# Side-chain chemistry at the interface of a minibinder and a PadR regulator

The binder covers a mostly helical surface on an archaeal PadR family transcriptional regulator, where a patch of aliphatic and aromatic side chains lies among basic residues and a short loop.

Target sequence: MSPQIKSINPLRRFQKSSILIHILYHASKEPFYGSWLKNELNINDYNISDGTLYPWLNRLTSSGFLSLEKRNVEGKIRKYYSITEMGKTHFEKIKEYLKELYNEVIE

Starting minibinder, 94 residues: SLARERRRLFRRLSDRFSPEDYASVLEYAARTSSDPEVRRQAASLARDLRAAIEAGDEDEEDLLALLAMGHLEHLAISGDSGSMERAREIAEAQ

Here is the predicted structure of the unmutated complex.
Amino acid sequence: MSPQIKSINPLRRFQKSSILIHILYHASKEPFYGSWLKNELNINDYNISDGTLYPWLNRLTSSGFLSLEKRNVEGKIRKYYSITEMGKTHFEKIKEYLKELYNEVIE
Amino acid sequence: SLARERRRLFRRLSDRFSPEDYASVLEYAARTSSDPEVRRQAASLARDLRAAIEAGDEDEEDLLALLAMGHLEHLAISGDSGSMERAREIAEAQ
């Protein structure tokens, strides 16, 4: 019995990039905390887990695309993520690519 | 502008970069940048990318390479000559 070769799922790569795009999008509008973003994404059927979302938030922060500050909200200290100038520049490039892809595939 | 021209040059030099090539430029920036924040950020990203490469996690490699490209483009915009010179060396070896 031959072992089954795992197929590469190109849609999974696109889905991972979509999560990154959504993080940068929401950060570009206003600062947010992690559970707020998880709720926003899950309302739109992304069904993202803490084990997926928080490692990416931490990575984007340590890499310089997001910045982190603590705020007191209704008596609770929450970590708020904001987009940096590096993050804004990167997000604009991603939007340019998406626009070009849309024009090639949909039009 | 010079920033826009530097970004375009970096994009051209890095057109055929592998994830390993991005990691190499980030590691160079982590050692040589005069900005301690850049050194820390570049080191963190290079470490994650190297780990994904070693694990053979191609999806993770691609996403981390995308972040690496964004970080290095930002360095090009801000005039980091060392990372640009390293990118040129890699491109010429291809």

The structures and binding effects described here, however reasonable, are computed predictions rather than measurements.

Binder helix 4 lies across the patch formed by target L20, W56, L60 and F65, while helix 3 meets target R59 and the stretch from S62 to G64. All substitutions are in the binder, and each mutant is built on and compared with the baseline, the best design so far.

## The charged rim

E60→R with E73→I, both in helix 4, is predicted to be very harmful. The glutamates form salt bridges with target R59 and K93, respectively, and the mutant has no reliable bound structure. Removing both acids while placing arginine near R59 probably turns attraction into repulsion.

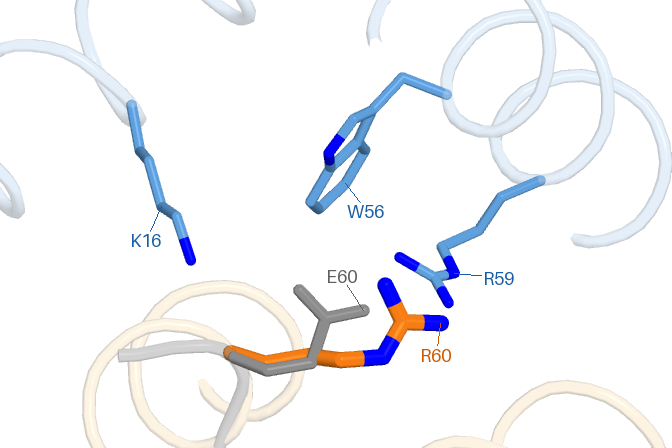
E60→R, overlaid on the baseline pose near target K16, W56 and R59, with the old side chain gray, the new one orange and target residues blue. The close-ups each come from a single predicted structure, whose polar contacts are dashed; only those that persist from model to model count as bonds in the text.

Severe harm is also predicted for L45→Y and D48→Y in helix 3, combined with L66→R and I77→K in helix 4. Binder L45 and I77 only graze the target, but D48 pairs with target R59, and L66 rests on target L20 and H90. The mutant's placement is uncertain, though a charge forced against L20 is one plausible cost.

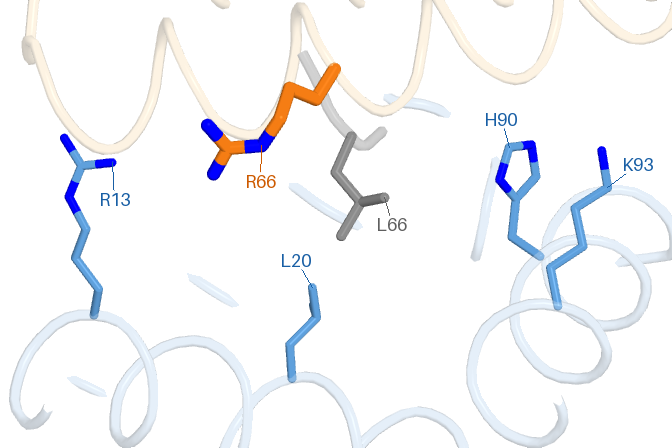
L66→R beside target R13, L20, H90 and K93.

## Helix 4 and the hydrophobic surface

H74→Y, in helix 4, is predicted to be helpful. Histidine touches only target M86, whereas tyrosine also reaches E85 and T89, suggesting that the larger ring covers this helix better. Binder L45 also settles against target S63. This mutant becomes the baseline.

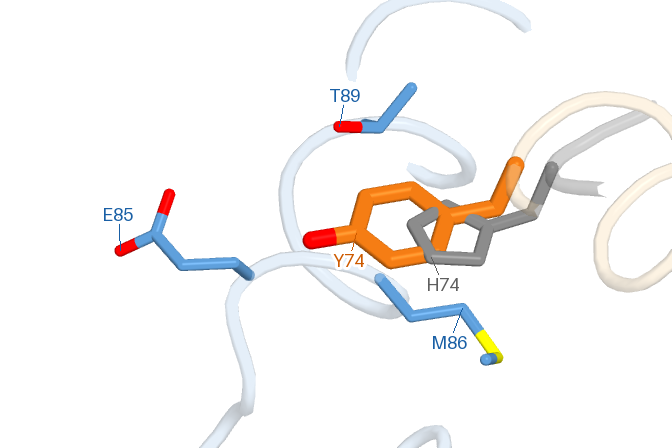
H74→Y beside target E85, M86 and T89.

Together, Q41→R, L66→F, L67→H and Y74→N are predicted to be strongly harmful. In the baseline, Q41 on helix 3 meets target S63 and G64, L66 meets target H90, and L67 sits among target L20, W56, R59, L60 and F65. No dependable complex emerges, perhaps because histidine brings polarity into that pocket while asparagine gives up the tyrosine's reach.

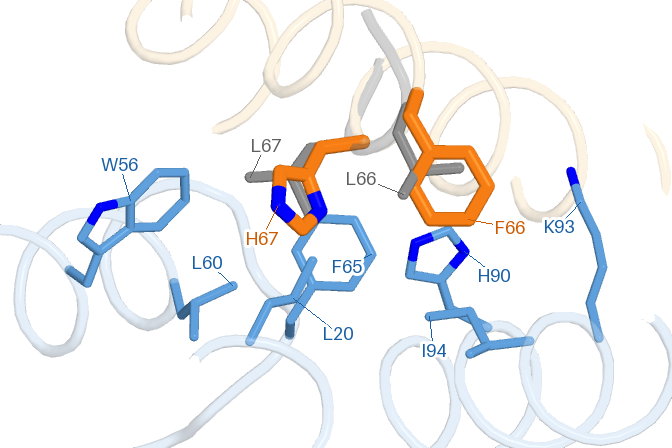
L67→H and L66→F, overlaid on the baseline pose, with target L20, W56, L60, F65, H90, K93 and I94.

The helix 4 pair E58→D and L67→D is predicted to be very harmful. The binder can no longer be placed with confidence. Because E58 merely brushes target R13, suspicion falls on D67, whose carboxylate would have to shed water to enter a largely nonpolar pocket.

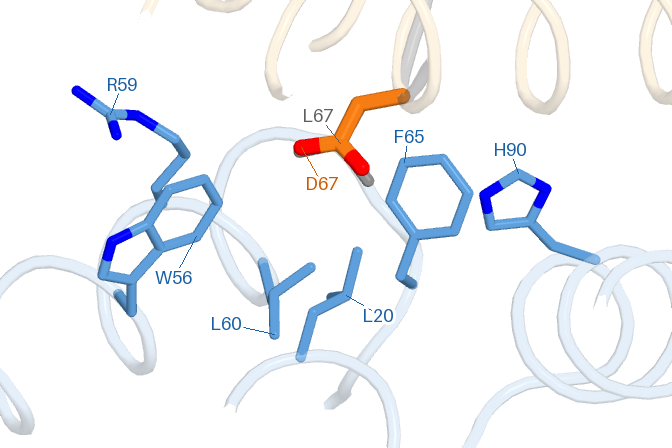
L67→D, overlaid on the baseline pose, with target L20, W56, R59, L60, F65 and H90.

On its own, Y74→R is predicted to be severely harmful. Arginine might seem a natural partner for target E85, yet no credible bound arrangement results. The tyrosine's packing across target E85, M86 and T89 apparently matters more than a possible charge pair.

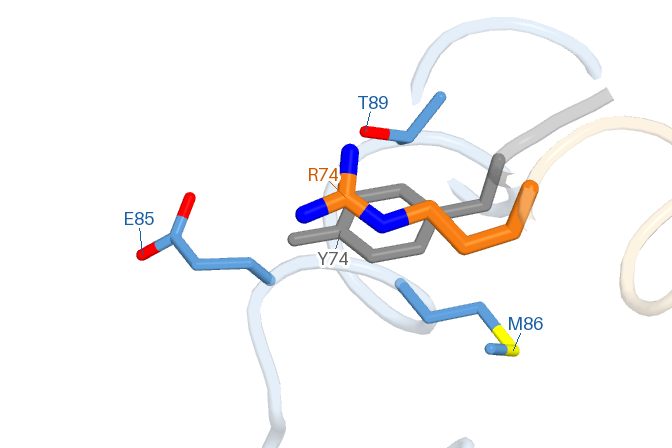
Y74→R beside target E85, M86 and T89.

## The flanks of the patch

D48→T with I77→M is predicted to be harmful, though less drastically. Threonine still touches target R59 but cannot keep the salt bridge. Methionine makes fuller contact with target T89, while binder M69 and E73 lose their packing against target K93. The new contact seems too little to offset these losses.

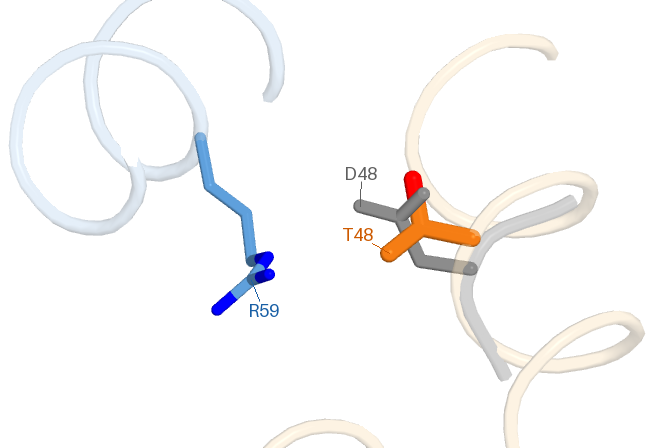
D48→T beside target R59.

Combining D62→E, L63→D, H71→F and Y74→L along helix 4 is predicted to be very harmful. Binder D62 is peripheral, but L63 lies against target K16, S17 and W56, and H71 touches target M86 and hydrogen-bonds to the backbone of target S63. Without a trustworthy structure, the likely costs of a charge beside W56, a missing hydrogen bond and a lost tyrosine ring remain conjecture.

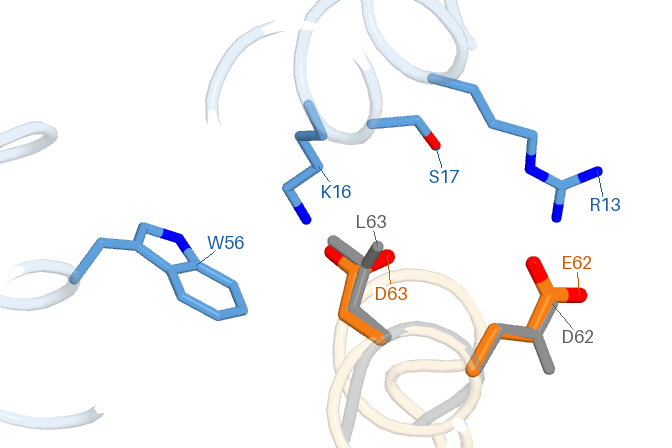
L63→D and D62→E, overlaid on the baseline pose, with target R13, K16, S17 and W56.

For Q41→T, H71→W, E73→W and Y74→L, the prediction is again one of great harm. The binding mode is unresolved. Tryptophan cannot replace the salt bridge from E73 to target K93 and may be too bulky at 71, while the shorter side chains at 41 and 74 probably cover less surface.

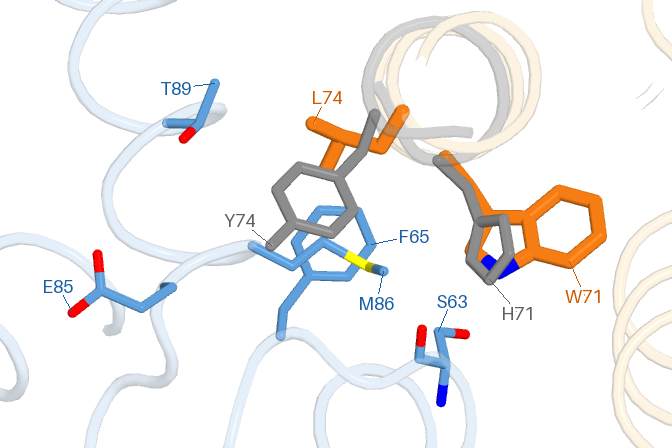
Y74→L and H71→W beside target S63, F65, E85, M86 and T89.

D62→E with M69→E, in helix 4, is predicted to be helpful. Where methionine simply leans on target K93, E69 forms a salt bridge with it. This is the likelier source of the gain, since E62 makes no lasting contact here and binder D59 loses its packing on target R13. Both substitutions enter the baseline.

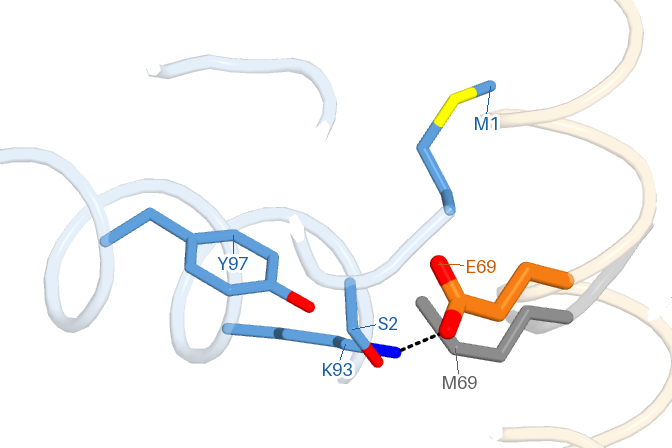
M69→E beside target M1, S2, K93 and Y97.

A mutant carrying D48→E, E62→A, L67→H and Y74→Q is predicted to suffer severe harm. It finds no well-defined position on the target. Position 48 keeps its charge and E62 has no stable partner to lose, so the polar replacements for L67 in the pocket and Y74 over target M86 are the more probable causes.

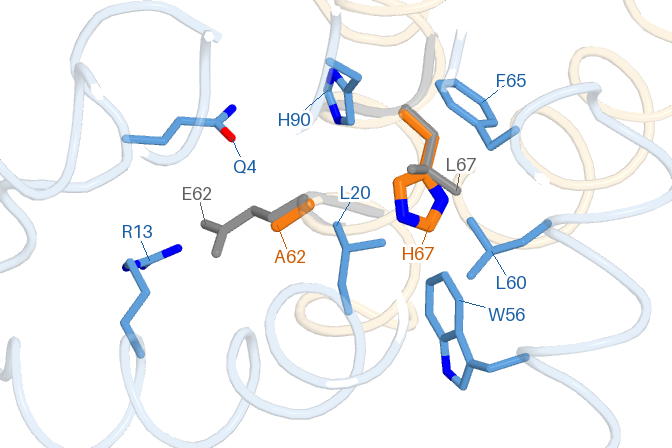
L67→H and E62→A, overlaid on the baseline pose, with target Q4, R13, L20, W56, L60, F65 and H90.

## Around target K16 and W56

R11→Q in helix 1, with D59→E, L63→M and L66→G in helix 4, is predicted to be helpful. Glutamine removes a positive charge near target K93, and the longer acid at 59 reaches target K16 to form a salt bridge. M63 keeps the leucine's contacts with target S17 and W56 and adds L20, while G66 nearly loses touch with target H90.

Elsewhere, binder L64 shifts from target R59 to W56, L67 leaves W56, and D48 loses its bridge to R59. The gains appear to outweigh the losses, and all four substitutions are carried forward.

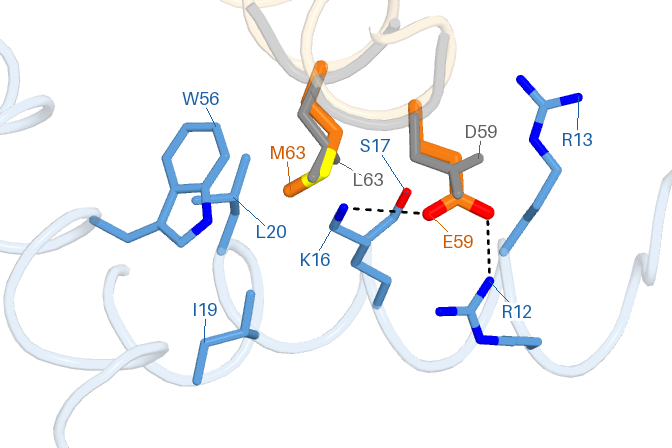
L63→M and D59→E beside target R12, R13, K16, S17, I19, L20 and W56.

The reversion M63→L is predicted to be harmful. Leucine retains target W56 but loses S17 and L20. Binder D48 and L64 return to target R59, and S44 hydrogen-bonds to target S62, without making up the difference. This isolates a contribution from M63, plausibly through the reach of its flexible, unbranched chain.

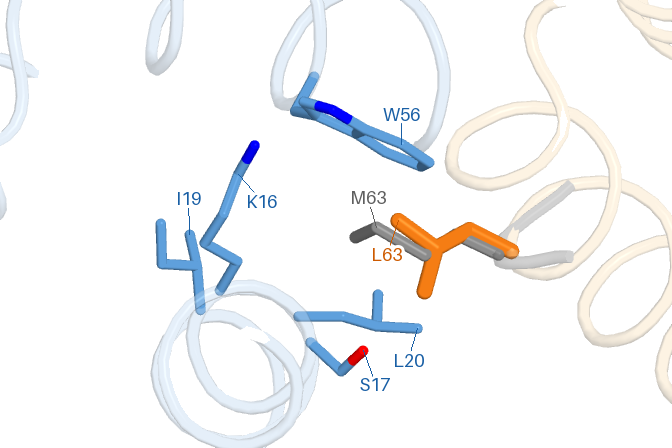
M63→L beside target K16, S17, I19, L20 and W56.

## The target loop and its neighbours

Harm is predicted when D48→V accompanies H71→F. Position 48 gives up only a marginal contact with target R59. Phenylalanine packs against target S63, F65 and M86, and binder L67 regains target W56, but the hydrogen bond to the S63 backbone disappears. That polar contact may be worth more than the extra packing.

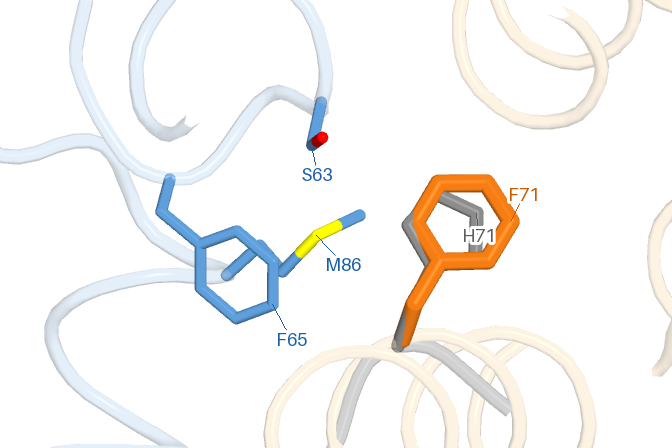
H71→F beside target S63, F65 and M86.

L45→A, E59→L, E60→R and L67→P are jointly predicted to be very harmful. No convincing complex forms. These changes trim a side chain that meets target S63, remove the acids paired with target K16 and R59, and put proline where it probably distorts helix 4 over the pocket.

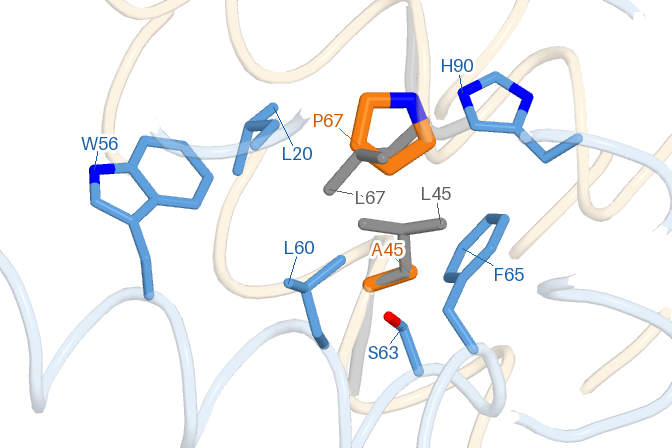
L67→P and L45→A, overlaid on the baseline pose, with target L20, W56, L60, S63, F65 and H90.

The set S44→K, G66→F, H71→F and Y74→Q is predicted to be strongly harmful. F66 gains packing on target L20, H90 and I94, and binder D48 again pairs with target R59. However, K44 on helix 3 scarcely reaches target S62, F71 lacks the backbone hydrogen bond, and Q74 retains only target M86. Binder Q41 also loses target G64, M63 loses target L20, and E69 loses its bridge to target K93. Filling one space seems to be poor compensation for such widespread losses.

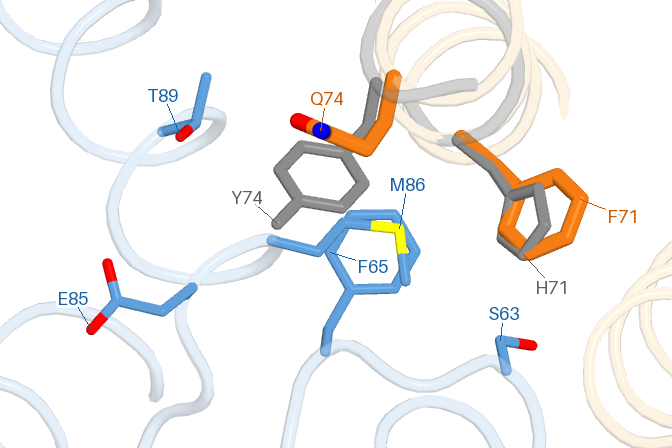
H71→F and Y74→Q beside target S63, F65, E85, M86 and T89.

With Q41→T, E58→Q, E62→D and H71→V, the predicted effect is very harmful. T41 misses target G64, Q58 loses a faint contact with target R13, and D62 lacks the salt bridge that E62 makes to R13 in this baseline. V71 keeps target F65 and M86 but not the hydrogen bond. Although binder D48 and L64 re-engage target R59, binder S44 and L45 leave target S62 and S63, suggesting a looser fit beside the loop.

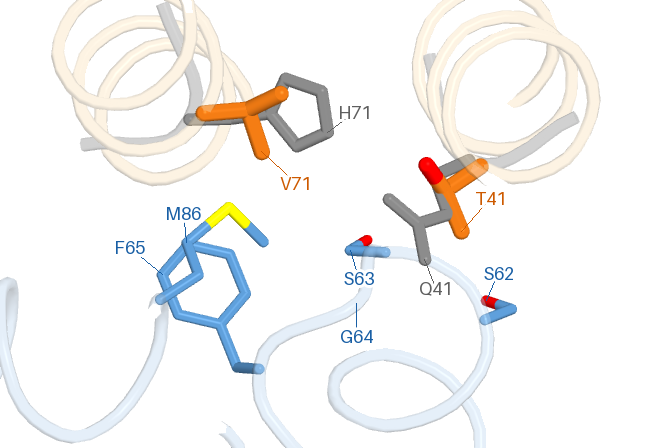
H71→V and Q41→T beside target S62, S63, G64, F65 and M86.

## The interface as a whole

The best design carries R11→Q, D59→E, D62→E, L63→M, L66→G, M69→E and H74→Y. It is predicted to be far better than the start, with a confidently modelled interface.

Final sequence: SLARERRRLFQRLSDRFSPEDYASVLEYAARTSSDPEVRRQAASLARDLRAAIEAGDEEEEEMLAGLAEGHLEYLAISGDSGSMERAREIAEAQ

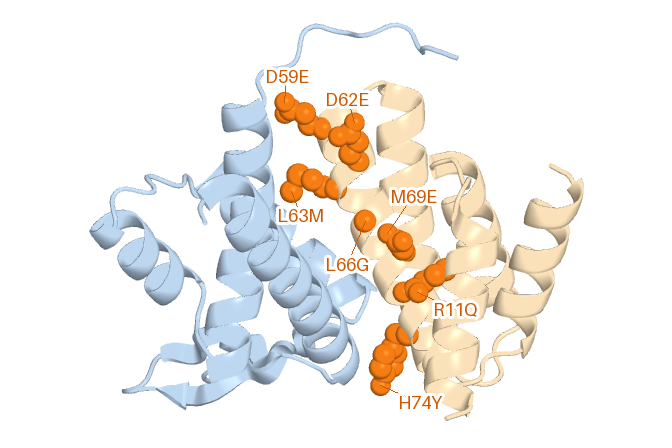
The final complex, with the target pale blue, the binder pale orange and side chains that differ from the start as orange spheres.

The predictions favor a helix with a nonpolar centre and acidic flanks. At the centre, binder L67 sits against target L20, L60 and F65, M63 spans target S17, L20 and W56, and L64 adds packing on W56. Tyrosine at 74 covers target E85, M86 and T89, while histidine at 71 combines packing with a hydrogen bond to the target S63 backbone. From helix 3, Q41, S44 and L45 cover target S62 to G64. On the flanks, glutamates match the target's basic residues: E59 with K16, E60 with R59, E62 with R13, and E69 and E73 with K93.

Only M63 and Y74 are supported by single substitutions; the other preferences are inferred from contacts and combined changes. Within that limit, the predictions argue against polar residues or proline at 67, aspartate or a return to leucine at 63, nonpolar replacements at 71, giving up the tyrosine at 74, and positive charges facing the target's basic rim.